# Designing a minibinder against an unannotated Nocardia carnea protein

The target is an unannotated protein from Nocardia carnea, possibly a single domain of it. Its binding site is a largely hydrophobic surface formed by a beta strand and neighbouring helices and loops. The starting 63-residue minibinder pairs its first strand with that target strand and lays a helix alongside.

Target sequence: MYVLDYRLAPENPYPAALDDAVAAFRELVRSHGFTPDRIAIAGDSAGGGLTVATARRLVDDGARPAALGLISPWVDPGARDAVKPRDLVVNTGWSNSSADAYLGAGDPLDQGFAPLQGNLDELPPVVMHVGTDEVLYPQITAFADKLRLSGVELEYIEYKKLWHVAHLQASILREAAEAVQHMGAYLGRKLRAEQKSDVSEAVLAEPAAGDIA

Starting binder: MKYSMYILVESDDDENGLLISSFKPNKSLINFLILLFRYVFGVSSSDISIEVVDDDVIIKKKK

Modelled complex:
């Protein structure tokens, strides 16, 4: 498990973080011999949106990951769909300023910036968590609906009265610890499930490494 | 607060670990990352070692 240290706005606006994420994934495939279907990617908030955007580039290049894990993902930073001005963690003034810094001079409808506006076809299986009290709740529900309409396998949980990325409180809040357990168990199953589905065919077929890549 | 992205890979070498490089996470973030690592890779809390090498935090299964 690797925590990605990607370049940040405002010093490095979109697409700097996305380029870093794609490069890190490709380095694992090239230099360490991992096939894309043995790798899952996950993220929270801005890192959640980044996860989807990264997966889009990888799928388009034929390098589909095993699964995506999304915690309170920020999938449309240009959106004006908030039903309230703030929650426990996020306010719309702060999130709008952060979105402007991240966008830089880019197109706010570019799918690398706003995955909700983009193509979701053929994305790998997704586990997604959101708190119902989040400012991001409307865009995340819209994203869940779009994933389903695109035929993406989706495990979606809404946590009643939880806040933005409540998973960070897992050491002191049972509901947050259970959410982390659910996310981890799902991703772990997907990392291992690819092996069981191909075992019989792999035995009968040519033992070529990276036959899925 | 820095929101994060994670890359998870099942190693064939029995060398599954968590690497945090280039920044010092707060207690909430490190506890979350350890818990996520444990549930992804099926590791109990008693089987974890924590090492600091230069500025890197390495969490791995005990031998």
């Amino acid at each position: 498990m690797y925590v990605l240290d990607y370049r940040l706005a405002p010093e490095n606006p979109y697409p700097a973080a996305l380029d870093d994420a794609v490069a890190a994934f490709r380095e694992l495939v090239r230099s360490h011999g991992f096939t894309p279907d043995r790798i899952a990617i996950a993220g929270d908030s801005a890192g959640g949106g980044l996860t989807v955007a990264t997966a889009r580039r990888l799928v388009d290049d034929g390098a589909r990951p095993a699964a995506l894990g999304l915690i309170s993902p920020w999938v449309d930073p240009g959106a004006r769909d908030a039903v309230k001005p703030r929650d426990l963690v996020v306010n719309t003034g702060w999130s709008n300023s952060s979105a402007d810094a991240y966008l830089g001079a880019g197109d706010p409808l570019d799918q690398g910036f706003a995955p909700l506006q983009g193509n979701l076809d053929e994305l790998p299986p997704v586990v997604m968590h959101v708190g119902t009290d989040e400012v991001l709740y409307p865009q995340i529900t819209a994203f869940a609906d779009k994933l389903r309409l695109s035929g993406v396998e989706l495990e979606y949980i809404e946590y009643k009265k939880l806040w933005h990325v409540a998973h960070l409180q897992a050491s002191i809040l049972r509901e947050a610890a259970e959410a982390v357990q659910h996310m981890g168990a799902y991703l772990g199953r997907k990392l291992r499930a690819e092996q069981k589905s191909d075992v019989s065919e792999a035995v009968l077929a040519e033992p070529a490494a990276g036959d899925i890549a | 607060m820095k929101y994060s992205m994670y890359i998870l890979v099942e190693s064939d070498d029995d060398e599954n670990g968590l690497l945090i490089s280039s920044f010092k996470p707060n207690k909430s973030l490190i506890n979350f990352l350890i818990l996520l690592f444990r549930y992804v890779f099926g590791v109990s809390s008693s089987d974890i070692s924590i090492e600091v090498v230069d500025d890197d935090v390495i969490i791995k299964k005990k031998k």

All structures and binding effects described here are computed predictions, and none is an experimental result. Each round modifies the baseline, the best design up to that point, and is compared with it.

## The first strand and the helix face

Round 1 puts tryptophan in place of binder Leu8 and valine in place of Ile20, and is predicted to weaken binding. Trp8 keeps the backbone hydrogen bond to target Ala40 but loses leucine's contact with target Met1. Val20 picks up target Leu4, while binder Lys2 loses its salt bridge to target Asp5. The bulky indole may fit poorly, though neither substitution is tested alone. Both are dropped.

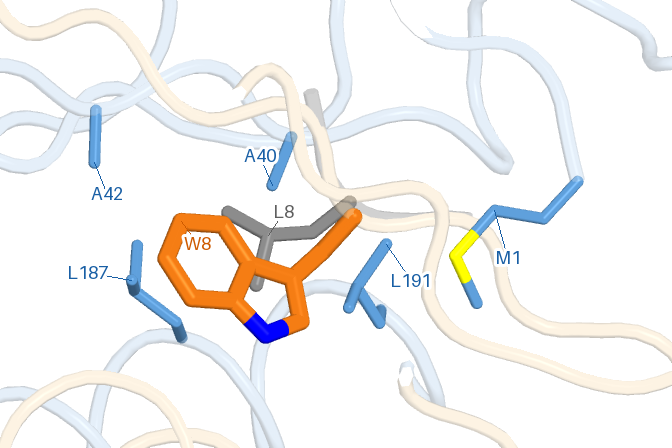
Tryptophan (orange) in place of binder Leu8 (gray), with target Met1, Ala40, Ala42, Leu187 and Leu191 in blue. These views use one predicted model apiece and draw its polar contacts as dashes; the text follows the consensus of the predictions, so the two can differ.

In round 2, tryptophan in place of binder Met5 and glutamine in place of Val40 are predicted to weaken binding greatly. In the baseline, Met5 occupies a pocket lined by target Leu4, Ala21, Ile41 and Leu50, and Val40, on the helix, rests against target Gly184. Crowding or added polarity could be responsible, but the variant cannot be placed reliably, so there are no new contacts to interpret. The baseline stands.

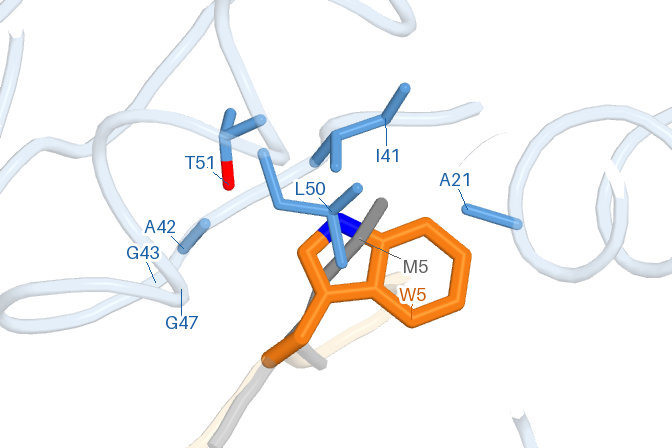
Tryptophan in place of binder Met5, shown with target Ala21, Ile41, Leu50 and Thr51.

Round 3 tries glutamate in place of binder Leu35 and valine in place of Leu36, a pair predicted to weaken binding. Both helix leucines lie against target Val180, with Leu35 also reaching Ala177 and Leu36 reaching Met1 and Met183. Glu35 only grazes Val180, and the shorter Val36 retains just target Met1. Lost hydrophobic packing is the likely cost, and the leucines stay.

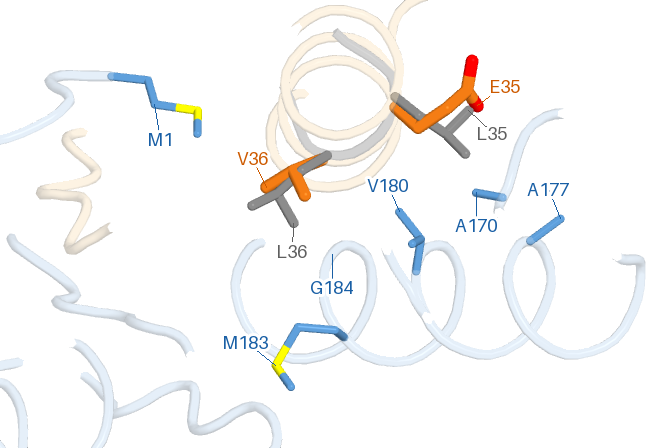
Glutamate in place of binder Leu35 and valine in place of Leu36, near target Met1, Ala177, Val180 and Met183.

## Around target Phe34 and Met183

Aspartate in place of binder Met1 and leucine in place of Ser11, in round 4, are predicted to strengthen binding. Serine scarcely reaches target Phe34, whereas leucine sets a nonpolar side chain against the ring. Asp1 gives up methionine's contact with target Leu168. Elsewhere, binder Glu10 gains backbone pairing with target Arg38, and binder Phe41 meets target Leu191. Leu11 offers a plausible explanation, but its effect is not isolated. Both substitutions enter the baseline.

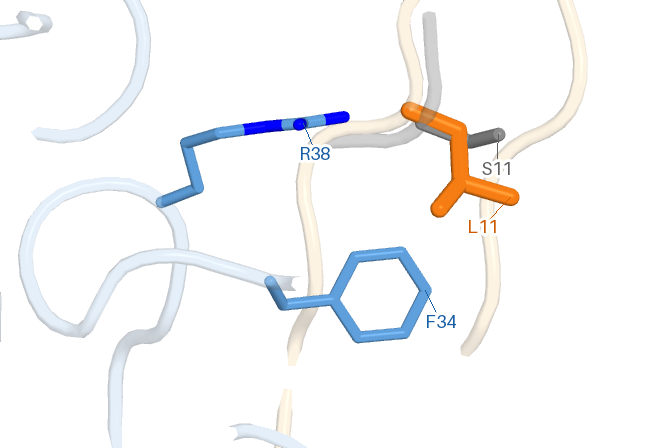
Leucine in place of binder Ser11, beside target Phe34 and Arg38.

Round 5, with methionine in place of binder Leu11 and phenylalanine in place of Leu36, is predicted to weaken binding. Met11 still touches target Phe34. Phe36 keeps target Val180 and Met183 and adds Ala42, Gly184 and Leu187, while binder Asp56 loses a hydrogen bond to the backbone of target Leu4. The contacts do not clearly explain the decline, although the larger ring might strain the fit. Neither substitution is kept.

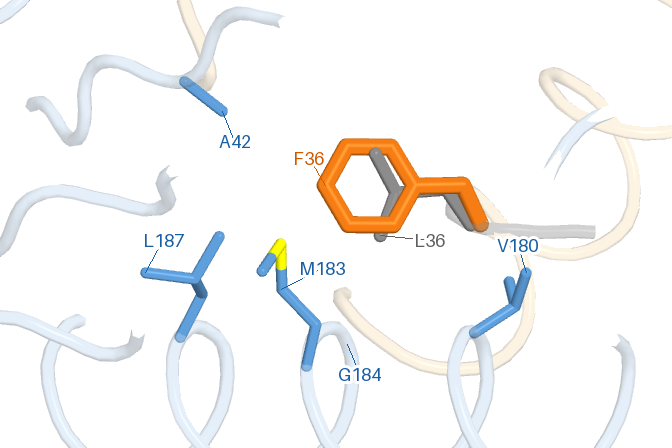
Phenylalanine in place of binder Leu36, among target Ala42, Val180, Met183, Gly184 and Leu187.

Round 6 brings isoleucine in place of binder Glu10 and serine in place of Asp56, which together are predicted to strengthen binding. Where Glu10 contacts target Arg38 and Leu191, Ile10 settles against the hydrophobic Phe34 and Ile39. Ser56, on the fourth strand, preserves the hydrogen bond to target Leu4.

The pose also shifts, moving the strand pairing by one residue. Binder Met5 takes over from Ser4 opposite target Asp44, binder Leu11 pairs with target Arg38, and binder Tyr6 occupies Met5's former pocket. Isoleucine's branched, strand-friendly side chain may favor this arrangement, though Ser56 could contribute. Both are carried forward.

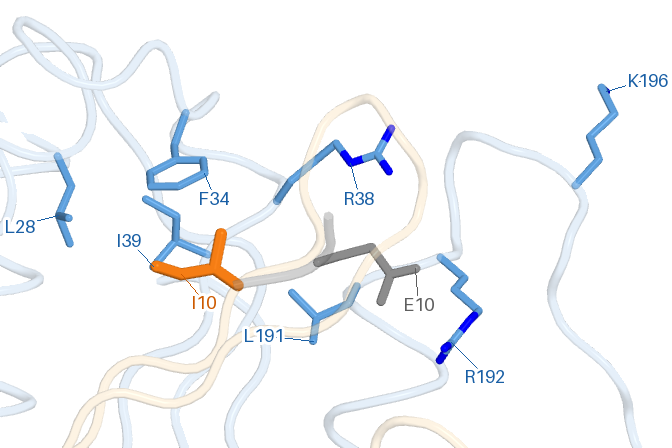
Isoleucine in place of binder Glu10, with target Leu28, Phe34, Arg38, Ile39 and Leu191.

## The Ile41 pocket and the target's helices

In round 7, phenylalanine in place of binder Tyr6 and arginine in place of Leu35 leave predicted binding about the same. Phe6 keeps the pocket contacts, including target Ala21, Ile41 and Leu50, and adds Thr51 and Thr54, suggesting that the ring matters more than the hydroxyl. Position 35 trades target Val180 for Ala170. The baseline is retained.

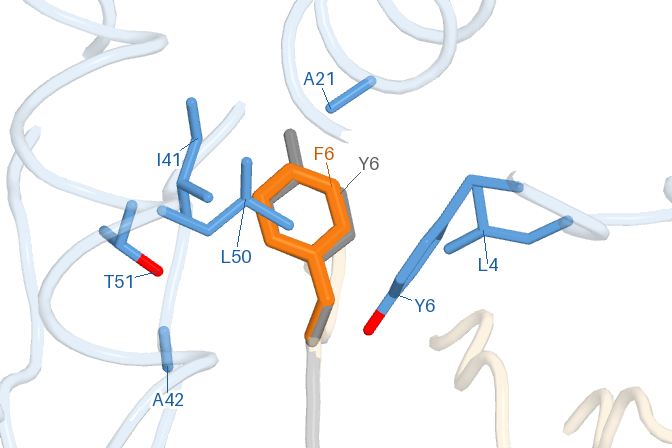
Phenylalanine in place of binder Tyr6, surrounded by target Leu4, Tyr6, Ala21, Ile41, Leu50 and Thr51.

Round 8 combines glutamine in place of binder Leu11 with tryptophan in place of Val40, and is predicted to weaken binding sharply. Gln11 keeps the backbone pairing with target Arg38 but loses leucine's packing against Arg38 and Arg192. Trp40 contacts target Gly188 and Leu191 instead of Gly184, and binder Glu15 loses its salt bridge to target Arg38. Polarity at position 11 or bulk at position 40 could each be costly. The pair is discarded.

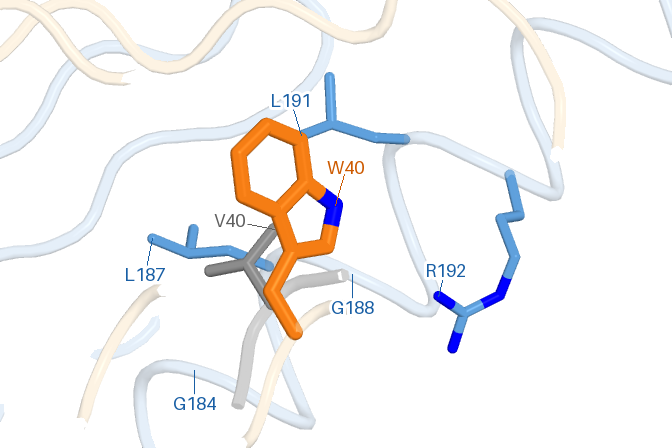
Tryptophan in place of binder Val40, facing target Gly184, Leu187, Gly188, Leu191 and Arg192.

With lysine in place of binder Arg38 and threonine in place of Val40, round 9 makes little difference to predicted binding. Neither side chain at binder position 38 holds a stable target contact. Threonine, shaped much like valine, retains target Gly184 and the backbone hydrogen bond to Arg192, and adds Leu187. Compared with glutamine and tryptophan, this suggests that compactness matters here. The baseline does not change.

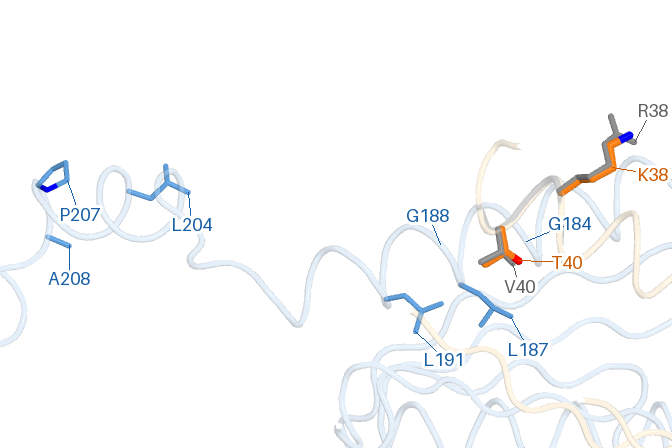
Threonine in place of binder Val40 and lysine in place of Arg38, with target Gly184, Leu187, Gly188 and Leu191.

Round 10 introduces lysine in place of binder Tyr3 and methionine in place of Asn31, with essentially no predicted effect on binding. Tyr3, in the opening loop, only brushes target Asp44, and lysine finds no lasting partner. Met31 turns a marginal contact with target Ser171 into packing. Both positions appear peripheral, and neither substitution is adopted.

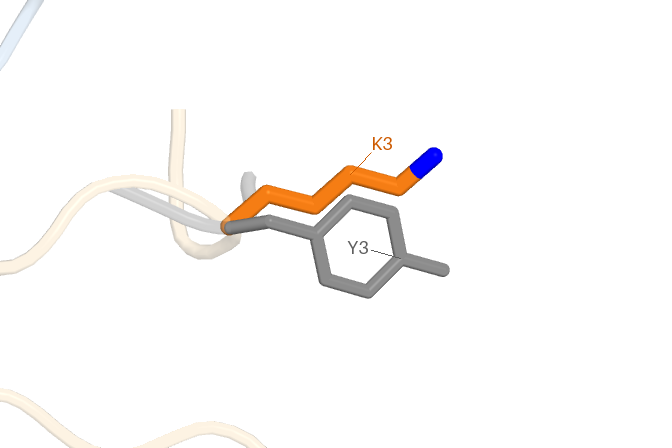
Lysine in place of binder Tyr3, with no target residue near enough to show.

## The second strand and the helix end

In round 11, methionine in place of binder Leu18 and tyrosine in place of Phe41 are predicted to weaken binding substantially. Leu18 lies against target Tyr2 and Phe34, and methionine holds neither. Phe41 packs against target Leu191, which the more polar tyrosine only skims. The pose shifts, and binder Met5 loses its pairing with target Asp44. Either lost hydrophobic contact could be responsible, so both substitutions are suspect and neither is kept.

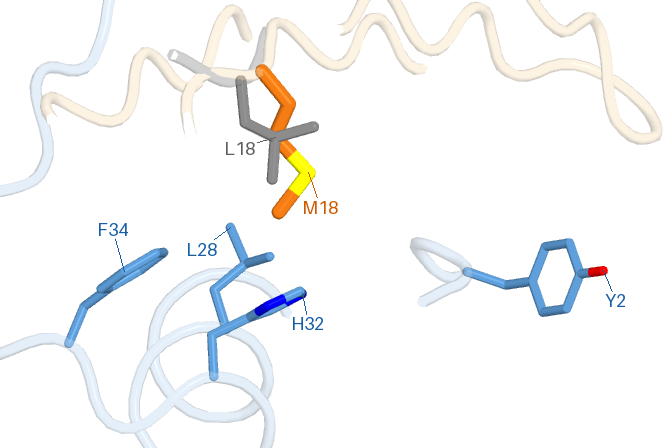
Methionine in place of binder Leu18, with target Tyr2, Leu28, His32 and Phe34.

Leucine in place of binder Glu15 and isoleucine in place of binder Arg38, in round 12, are predicted to weaken binding greatly. Leucine cannot form Glu15's salt bridge to target Arg38, while binder position 38 remains without a steady partner. The strand slips back toward its earlier pairing, with binder Ser4 opposite target Asp44. The salt bridge may help hold the alignment, though an indirect effect of Ile38 is possible. The baseline stays.

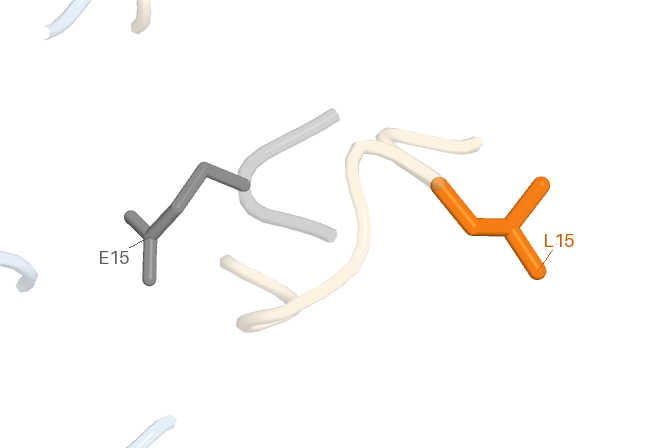
Leucine in place of binder Glu15, with the old binder overlaid on the new pose and no target residue near enough to show.

Round 13 puts leucine in place of binder Arg38 and tryptophan in place of Phe41, and predicted binding weakens sharply. Leu38 makes no persistent target contact, and Trp41 loses target Leu191, merely grazing Arg192. The pose moves, breaking binder Leu11's backbone bonds to target Arg38. Position 41 may not accommodate rings larger than phenylalanine's. However, both rounds that remove the positive charge at binder position 38 fare badly, so that loss may also matter. Both substitutions are set aside.

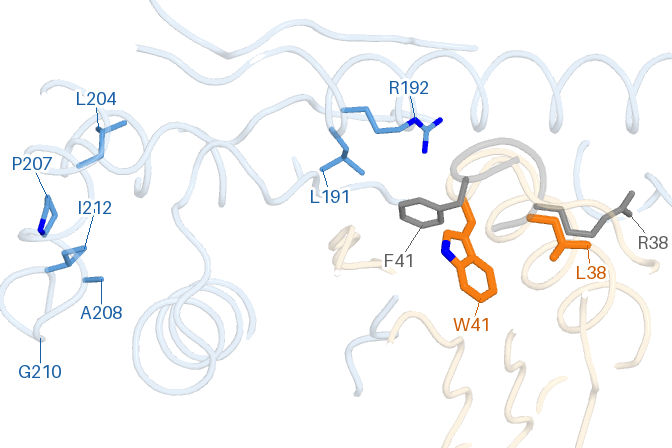
Tryptophan in place of binder Phe41 and leucine in place of Arg38, near target Leu191, Arg192, Leu204 and Pro207.

## The helix flank and the strand centre

Round 14 uses glutamate in place of both binder Ser28 and Leu35, and predicted binding is about level. Their respective contacts with target Leu168 and Val180 fade at little apparent cost. Position 35 thus seems to tolerate either charge, making Val36 the likelier cause of the decline in round 3. The baseline is kept.

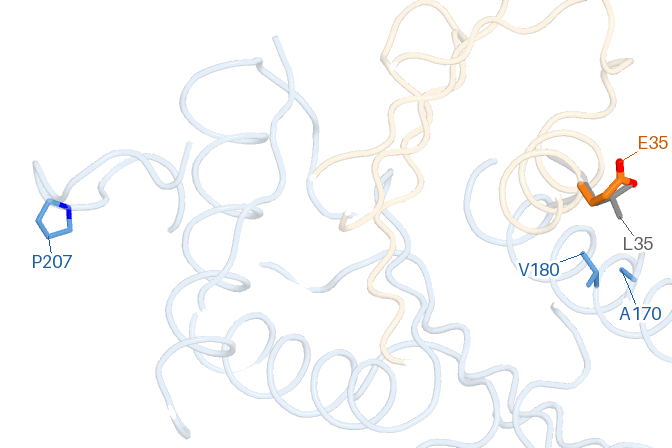
Glutamate in place of binder Leu35, with target Ala170, Val180 and Pro207.

In round 15, phenylalanine in place of binder Tyr6 and lysine in place of Ile7 are predicted to weaken binding severely. The pose shifts, Phe6 leaves the pocket, and Lys7 loses isoleucine's packing and backbone pairing with target Ala42. Since Phe6 is tolerated in round 7, lysine is the probable cause, plausibly because burying a charge here is costly. Neither is carried forward.

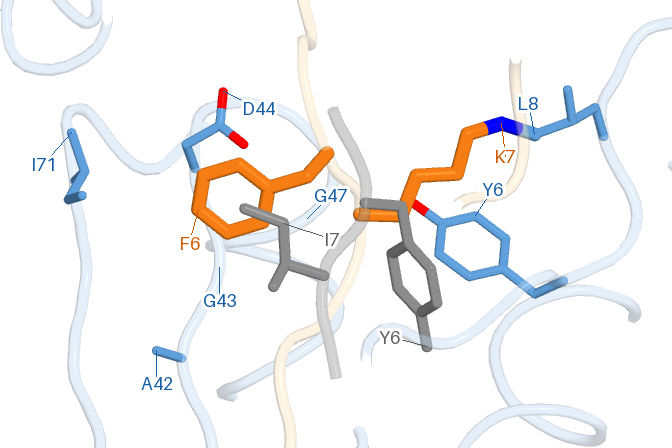
Phenylalanine in place of binder Tyr6 and lysine in place of Ile7, with the old binder overlaid on the new pose near target Tyr6, Ala42, Gly43 and Asp44.

## The whole interface

The best design comes from round 6 and is predicted to bind far more strongly than the start. It carries aspartate in place of Met1, isoleucine in place of Glu10, leucine in place of Ser11 and serine in place of Asp56.

Final binder: DKYSMYILVILDDDENGLLISSFKPNKSLINFLILLFRYVFGVSSSDISIEVVDDSVIIKKKK

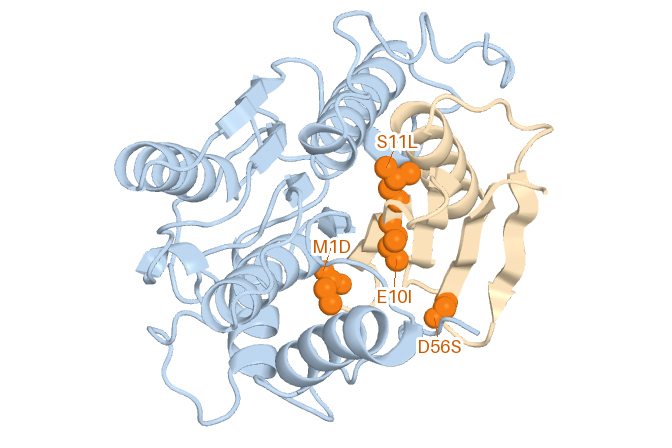
The final complex, with the target pale blue, the binder pale orange and side chains that differ from the start as orange spheres.

The predictions favor a hydrophobic binder strand whose Met5, Ile7, Val9 and Leu11 pair through their backbones with target Asp44, Ala42, Ala40 and Arg38. An aromatic ring at binder position 6 suits the pocket around target Ile41. Branched nonpolar side chains at positions 10 and 18 cover target Phe34, leucine suits position 11, and an acidic residue at position 15 complements target Arg38.

On the binder helix, Phe32 lies against target Ile71, His167, Leu168 and Val180, though no round varies it. The favored designs keep leucine at position 36, a positive charge at 38, compact valine or threonine at 40 and phenylalanine at 41. Positions 3, 28, 31 and 35 appear more permissive.

These preferences are inferred from paired substitutions. They argue against a charge at binder position 7, long or bulky side chains at 40, larger rings at 41, and giving up the Glu15 salt bridge or the packing of Leu18.